# Mutating a nanobody against an archaeal DUF424 family protein

Target, a DUF424 family protein from Archaea: MYVKFHIKGDRTVVAICDKDLIGKTLEDKKQCIEITERFYKGEKKTEKEVAVILQEATNINIIGKKSIALAIKQGVLDKEAVRKIKRIPHAQIYEGN

Starting nanobody (VHH): QVQLQESGGGLVQAGGSLRLSCTYSGQTSNIGAMGWFRQAPGKERETVATIFRSGDITQYADAVKGRFTISRDNAKDTVYLEMNSLKPEDTAVYYCASARRLSNGGFEYNWGQGTQVTVSS

Structure prediction before any mutation:
């Protein structure tokens, strides 16, 4: 999985993406998601490393079957909050504040 | 409740070095990510560096990369910021902060009172 940290002011957003999605454009009748290198192509991380990041990061943008499954397994994402585009699951995980 | 106290601030000439320390106490068993933030007069607070519980995962603001190092000693309940090659632009109040994930999915945030760092030319 790729992980990229984006610091903006006093906030950090973590982008998490399945490796095979980089560079793809996912489009249906309602929406279009570009999985750009600029936003998503960070460092390659193991499943164990991503699990730690999921537990501690406060603001997460996450896309892909493997990445979403791990976030659910870690208890940081409810299945009901998962959205799909072209059968690819994605979510935003906020601290709630 | 977690209490955070910063120390190590002061006046230093440009090009100099300082080491900030942040000790944390209280309900510390599940503190996760910690970080250093700074606020200069008339500016918004900004992230300087963050560190995860393991100490292996760190992030740095671009303005401090290569000059500042965050580290953490969980045995001493302390987070450090080593600041090298200081510039006048680094002048700010430096705050230590912690985040702990709660069972309800939210976060508990705790902030120190800050320590002044002043870099003179």
């Amino acid at each position: 999985m790729y992980v990229k940290f984006h610091i903006k002011g006093d906030r950090t957003v973590v982008a998490i993406c399945d490796k095979d999605l980089i560079g793809k454009t996912l489009e249906d009748k309602k929406q279009c998601i570009e999985i750009t290198e600029r936003f998503y192509k960070g460092e390659k991380k193991t499943e164990k490393e991503v699990a730690v990041i999921l537990q501690e990061a406060t603001n997460i943008n996450i896309i892909g079957k493997k990445s979403i499954a791990l976030a659910i397994k870690q208890g940081v994402l409810d299945k009901e909050a998962v959205r799909k585009i072209k059968r690819i699951p994605h979510a935003q995980i906020y601290e709630g504040n | 409740q977690v209490q955070l106290q910063e120390s190590g601030g002061g006046l230093v000439q440009a090009g100099g070095s300082l080491r900030l320390s942040c000790t944390y106490s209280g309900q510390t068993s599940n503190i996760g990510a910690m970080g250093w933030f700074r606020q200069a007069p008339g500016k918004e607070r900004e992230t300087v560096a963050t560190i995860f519980r393991s100490g292996d995962i760190t992030q740095y603001a671009d303005a401090v990369k290569g000059r500042f190092t965050i580290s953490r000693d969980n045995a001493k309940d302390t987070v450090y910021l080593e600041m090298n090659s200081l510039k006048p632009e680094d002048t700010a109040v430096y705050y230590c902060a912690s985040a702990r994930r709660l069972s309800n999915g939210g976060f508990e945030y705790n902030w120190g009172q800050g320590t002044q760092v002043t870099v003179s030319s």

In the starting complex, the binder's CDR2 lay against target Phe5, on a strand, and Ile53 and Glu56, on a helix. CDR1 also reached Glu56, while CDR3 met the Leu54–Thr58 stretch, Val76 and Glu95. The framework engaged target Ile7, Gly9 and Asp10.

All structures and binding changes here were computed from predicted interfaces, not measured. Numbering is sequential along each chain rather than by an antibody scheme. Every mutation was made in the binder, on the current lead, meaning the best design up to that round.

## Round 1: G32S

Swapping in G32S left the nanobody a much weaker predicted binder. Gly32, in CDR1, had only grazed target Glu56, yet the serine variant could not be placed reliably on the target. The site may lack room for a side chain or need a backbone shape that favors glycine. The starting design remained the lead.

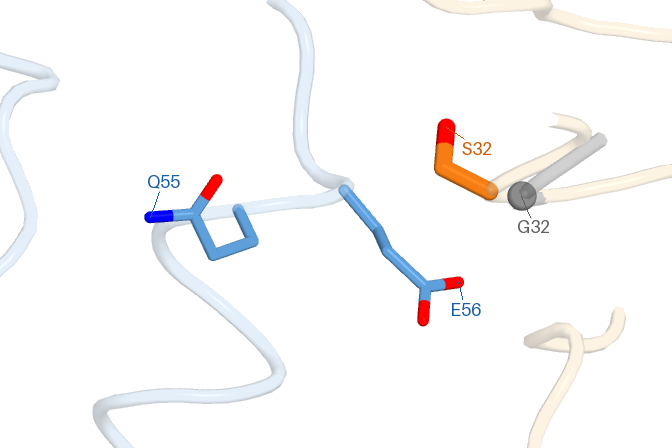
G32S overlaid on the earlier pose near target Gln55 and Glu56, with the old side chain gray, the new one orange and target residues blue. Dashes in these pictures mark polar contacts in a single prediction; the text goes by what most predictions agree on, which may be fewer bonds.

## Round 2: F107Q

The predicted effect of F107Q on binding was unfavorable. Phe107, in CDR3, had rested against target Thr58 and Glu95, whereas glutamine kept only Thr58. A flexible amide probably covered this surface less well than a flat ring. Binder Ile57 picked up target Phe5, but the mutation was dropped.

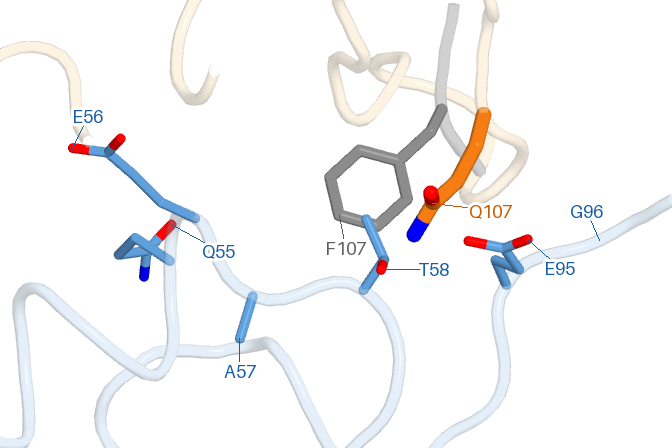
F107Q beside target Glu56, Thr58 and Glu95.

## Round 3: G106R

Introducing G106R raised predicted binding. Gly106, in CDR3, had brushed target Glu95; arginine brushed Gly96 instead, and binder Ile57 gained contact with target Phe5. These light contacts did not clearly explain the gain. A positive charge may suit the acidic neighborhood, though no salt bridge appeared. This variant became the current lead.

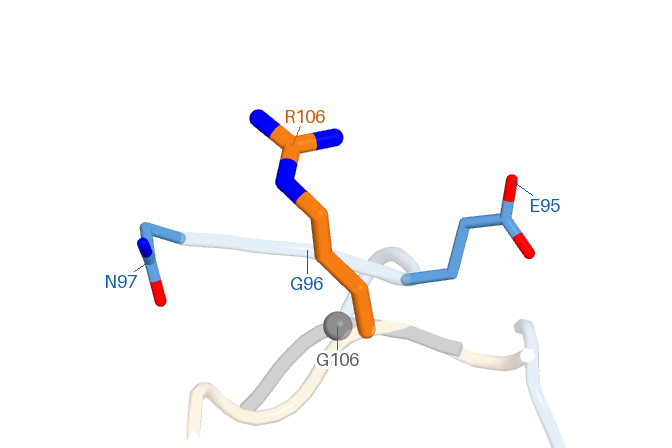
G106R near target Glu95, Gly96 and Asn97.

## Round 4: F52W

What F52W did was sharply reduce predicted binding. Phe52, in CDR2, had nestled among target Phe5, Ile53 and Glu56, and tryptophan left the complex without a dependable binding mode. Its larger ring system may not have fitted between strand and helix. The lead kept Phe52.

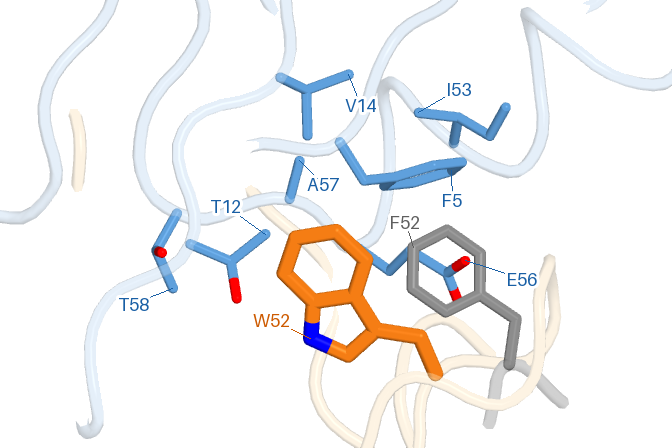
F52W among target Phe5, Ile53, Glu56 and Ala57.

## Round 5: Y109G

With Y109G swapped in, the nanobody was predicted to bind far more weakly. Tyr109, in CDR3, had lain against target Thr58 and Glu95 and hydrogen-bonded to the latter. Glycine made no lasting contact, and the binder shifted. Its Arg53 gained a salt bridge to target Glu56 and its Ile57 traded target Phe5 for Glu49 and Val52, while its Phe37 and Phe107 lost target Asp10 and Glu56, respectively. The tyrosine appeared to anchor the pose, and it was retained.

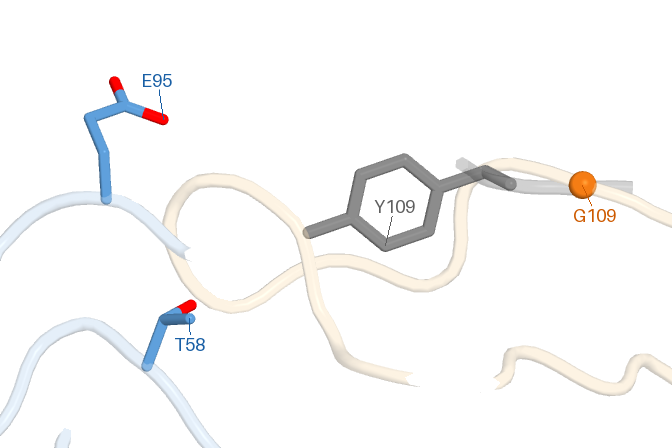
Y109G opposite target Thr58 and Glu95.

## Round 6: Q59F

Q59F had a favorable effect on computed binding. Gln59, in CDR2, had touched only target Phe5, while phenylalanine spread across Phe5, Ile7 and Thr12. Binder Phe52 also gained target Val52, and binder Ile57 moved from Phe5 toward Glu49 and Val52. A nonpolar side chain likely suited this largely hydrophobic strand surface better than an amide. The mutation joined G106R in the current lead.

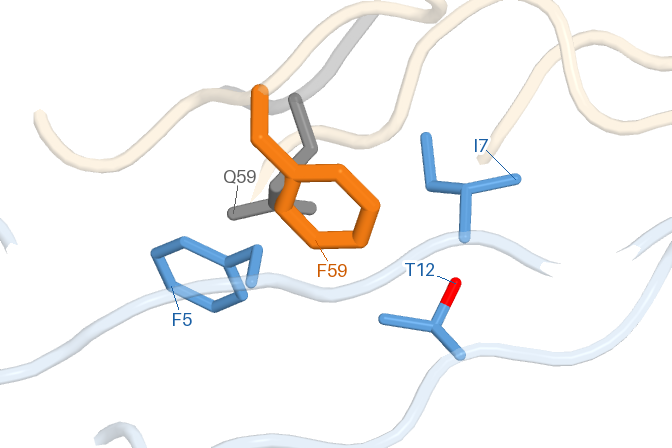
Q59F against target Phe5, Ile7 and Thr12.

## Round 7: F52V

Introducing F52V greatly lowered predicted binding. Valine kept target Val52 and Glu56 but lost Phe5 and Ile53. Binder Phe59 left target Ile7 and Thr12 for Lys45 and Ile53, and framework Thr47 lost a hydrogen bond to the target's Gly9 backbone. Valine seemed too short to bridge strand and helix, unsettling nearby contacts. The lead was unchanged.

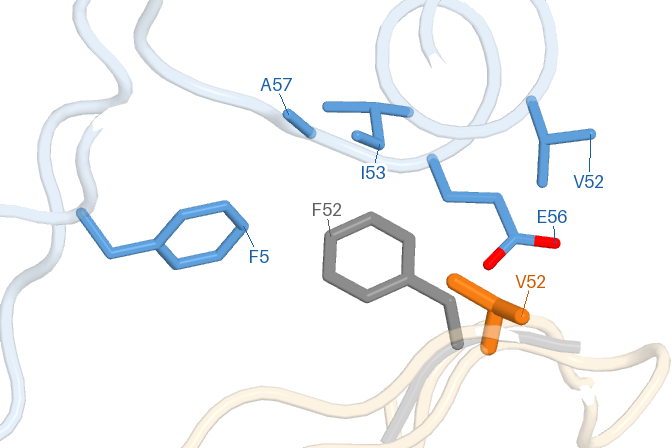
F52V near target Phe5, Val52, Ile53 and Glu56.

## Round 8: F107Y

F107Y cut modelled binding steeply. In the current lead, Phe107 contacted target Glu56, Thr58 and Glu95, and its backbone hydrogen-bonded to Glu95. Tyrosine gained a hydrogen bond to the target's Gln55 backbone but lost both the Glu56 contact and the bond to Glu95. Binder Tyr109 also lost target Thr58. Accommodating the hydroxyl may have nudged the loop out of place, and the mutation was discarded.

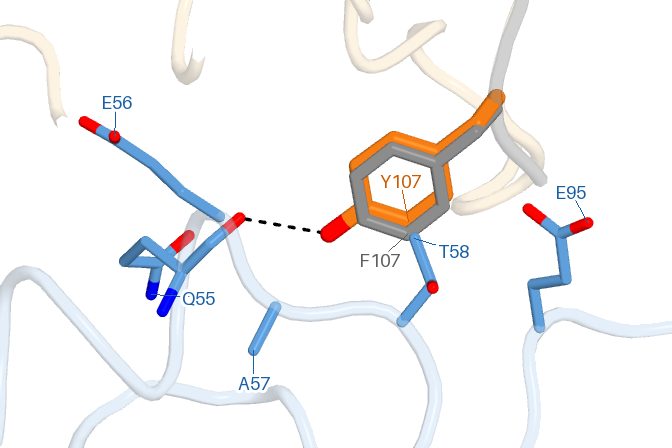
F107Y alongside target Gln55, Glu56, Thr58 and Glu95.

## Round 9: A33S

Swapping in A33S gave a weaker predicted binder. Alanine and serine at this CDR1 position made the same backbone hydrogen bond to target Glu56, so the contacts did not account for the decline. Burying the added hydroxyl may have carried a cost. Ala33 stayed.

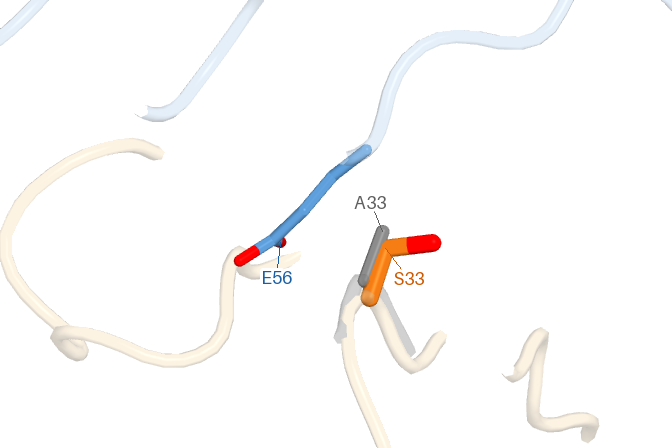
A33S next to target Glu56.

## Round 10: I57R

The computed effect of I57R on binding was strongly unfavorable. Ile57, in CDR2, had leaned on target Glu49, Val52 and Ile53; with arginine, no trustworthy pose emerged. Although Glu49 offered an opposite charge, this helix face probably called for a compact hydrophobic partner. The current lead stood.

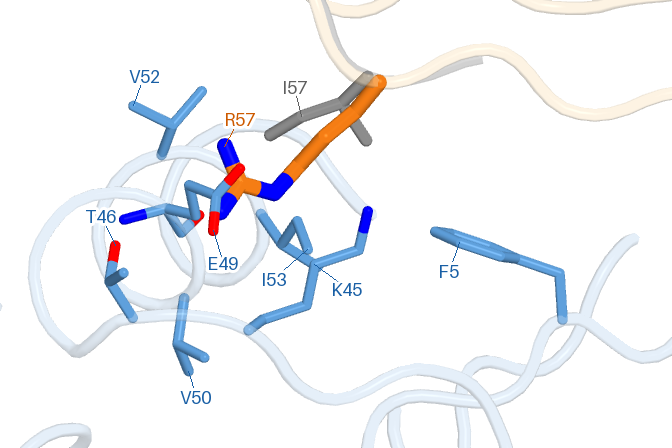
I57R overlaid on the earlier pose by target Glu49, Val52 and Ile53.

## Round 11: F107N

Introducing F107N lowered predicted binding markedly. Asparagine held on to target Thr58 alone, giving up Glu56 and Glu95, including the backbone hydrogen bond. Together with the glutamine and tyrosine variants, this suggested a need for a broad ring without a polar tip. Phe107 was kept.

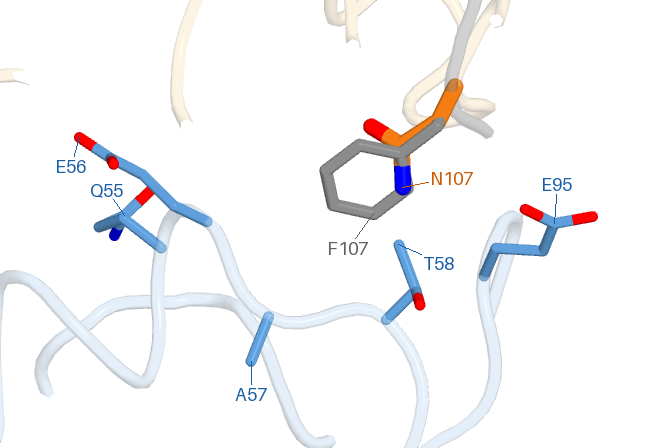
F107N near target Glu56, Thr58 and Glu95.

## Round 12: F52P

What F52P did was severely weaken expected binding. Phenylalanine's contacts with target Phe5, Val52, Ile53 and Glu56 gave way to an uncertain pose. Proline presumably could not fill the same space, and it may also have distorted CDR2. It was not carried forward.

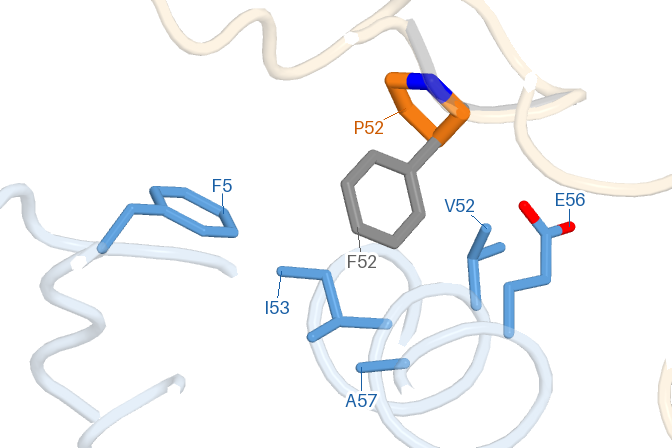
F52P overlaid on the earlier pose amid target Phe5, Val52, Ile53 and Glu56.

## Round 13: F59V

Swapping in F59V left the nanobody about as good a predicted binder. Valine retained target Phe5 and Ile7 but not Thr12, while binder Ile57 exchanged target Val52 for Phe5. This implied that hydrophobic contact with Phe5 and Ile7 mattered more than aromaticity. With no clear gain, the lead kept Phe59.

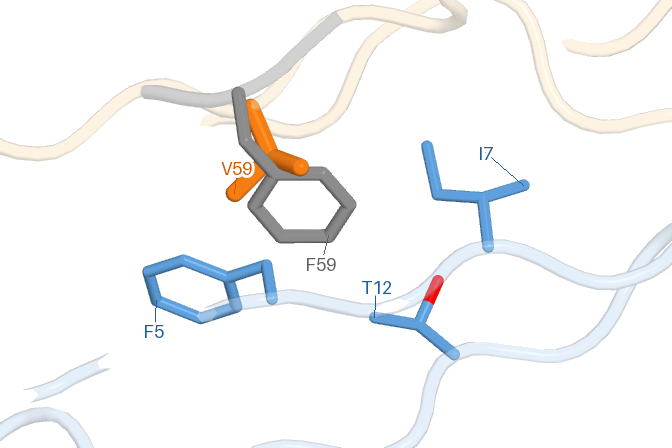
F59V facing target Phe5, Ile7 and Thr12.

## Round 14: F59Y

The predicted effect of F59Y on binding was favorable. Tyrosine preserved the ring's contacts with target Phe5, Ile7 and Thr12 and added a hydrogen bond to Thr12. That bond was the likely source of the gain since, unlike at binder position 107, the hydroxyl found a partner without displacing existing contacts. This variant became the current lead.

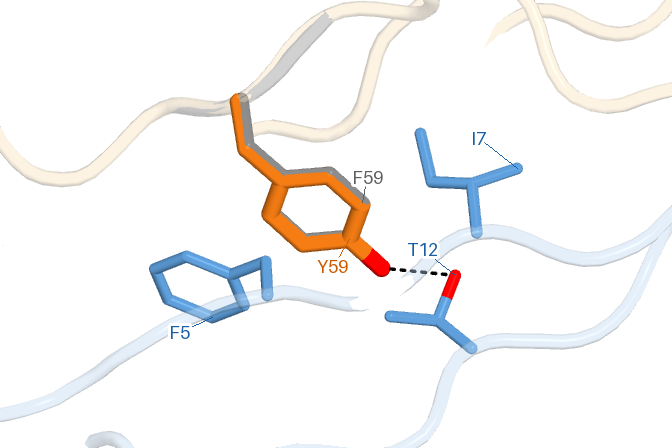
F59Y with target Phe5, Ile7 and Thr12.

## Round 15: F52G

Introducing F52G drastically lowered modelled binding. With the ring that had met target Phe5, Val52, Ile53 and Glu56 removed, the binder found no convincing placement. Like the other replacements here, glycine pointed to a site closely matched to phenylalanine's size and shape. The lead was unchanged.

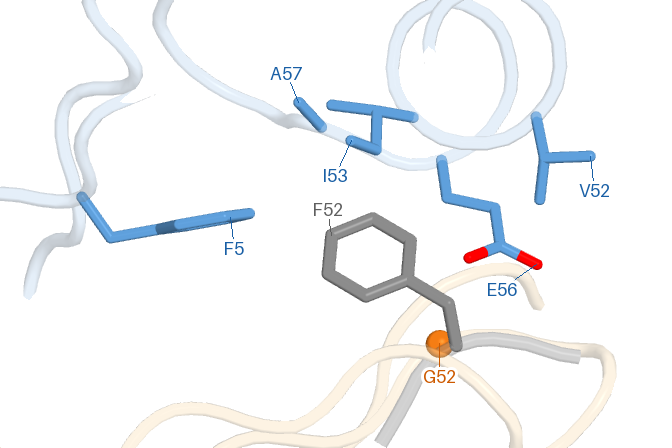
F52G near target Phe5, Val52, Ile53 and Glu56.

## Round 16: R53K

R53K left predicted binding essentially as it was. Arg53, in CDR2, had lain against target Glu56, forming both a salt bridge and a backbone hydrogen bond. Lysine kept only the backbone bond, which suggested that the side-chain pairing added little. Arg53 remained in the lead.

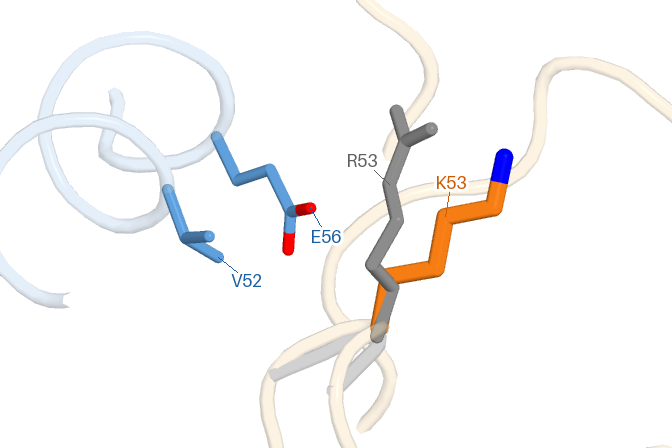
R53K by target Val52 and Glu56.

## The best design

The lead from round 14, Q59Y/G106R relative to the start, was the best overall. It was predicted to bind far better than the starting nanobody, with a confidently modelled interface.

Final sequence: QVQLQESGGGLVQAGGSLRLSCTYSGQTSNIGAMGWFRQAPGKERETVATIFRSGDITYYADAVKGRFTISRDNAKDTVYLEMNSLKPEDTAVYYCASARRLSNGRFEYNWGQGTQVTVSS

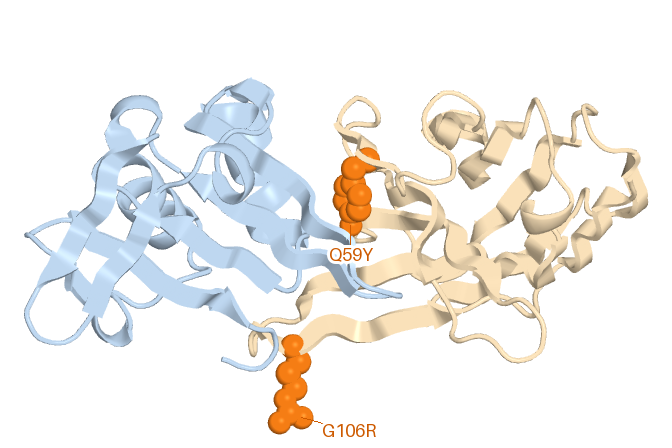
The whole final complex, with the target pale blue, the binder pale orange and the side chains at mutated positions 59 and 106 as orange spheres.

## What this target wants from a binder

The predictions favored a hydrophobic CDR2 face spanning the target's strand and helix. That meant phenylalanine at binder position 52 against target Phe5, Val52, Ile53 and Glu56, with isoleucine beside it at 57. Binder position 59 needed nonpolar contact with target Phe5 and Ile7, and did best with tyrosine, which also hydrogen-bonded to Thr12.

In CDR3, they favored Phe107 and Tyr109 over target Thr58 and Glu95, and arginine over glycine at 106, for less certain reasons. Binder Ala33 and Arg53 held target Glu56 through backbone hydrogen bonds, and lysine served about equally at 53. Framework Phe37, Arg45 and Thr47 engaged target Ile7, Gly9 and Asp10 but were never varied. Nor was binder Asp56, which ended up near the like-charged target Glu49.

The predictions disfavored serine at binder positions 32 and 33, larger or smaller replacements for Phe52, arginine at 57, polar groups at 107 and removal of the Tyr109 side chain. An added hydrogen bond or salt bridge did not compensate when the surrounding fit was lost.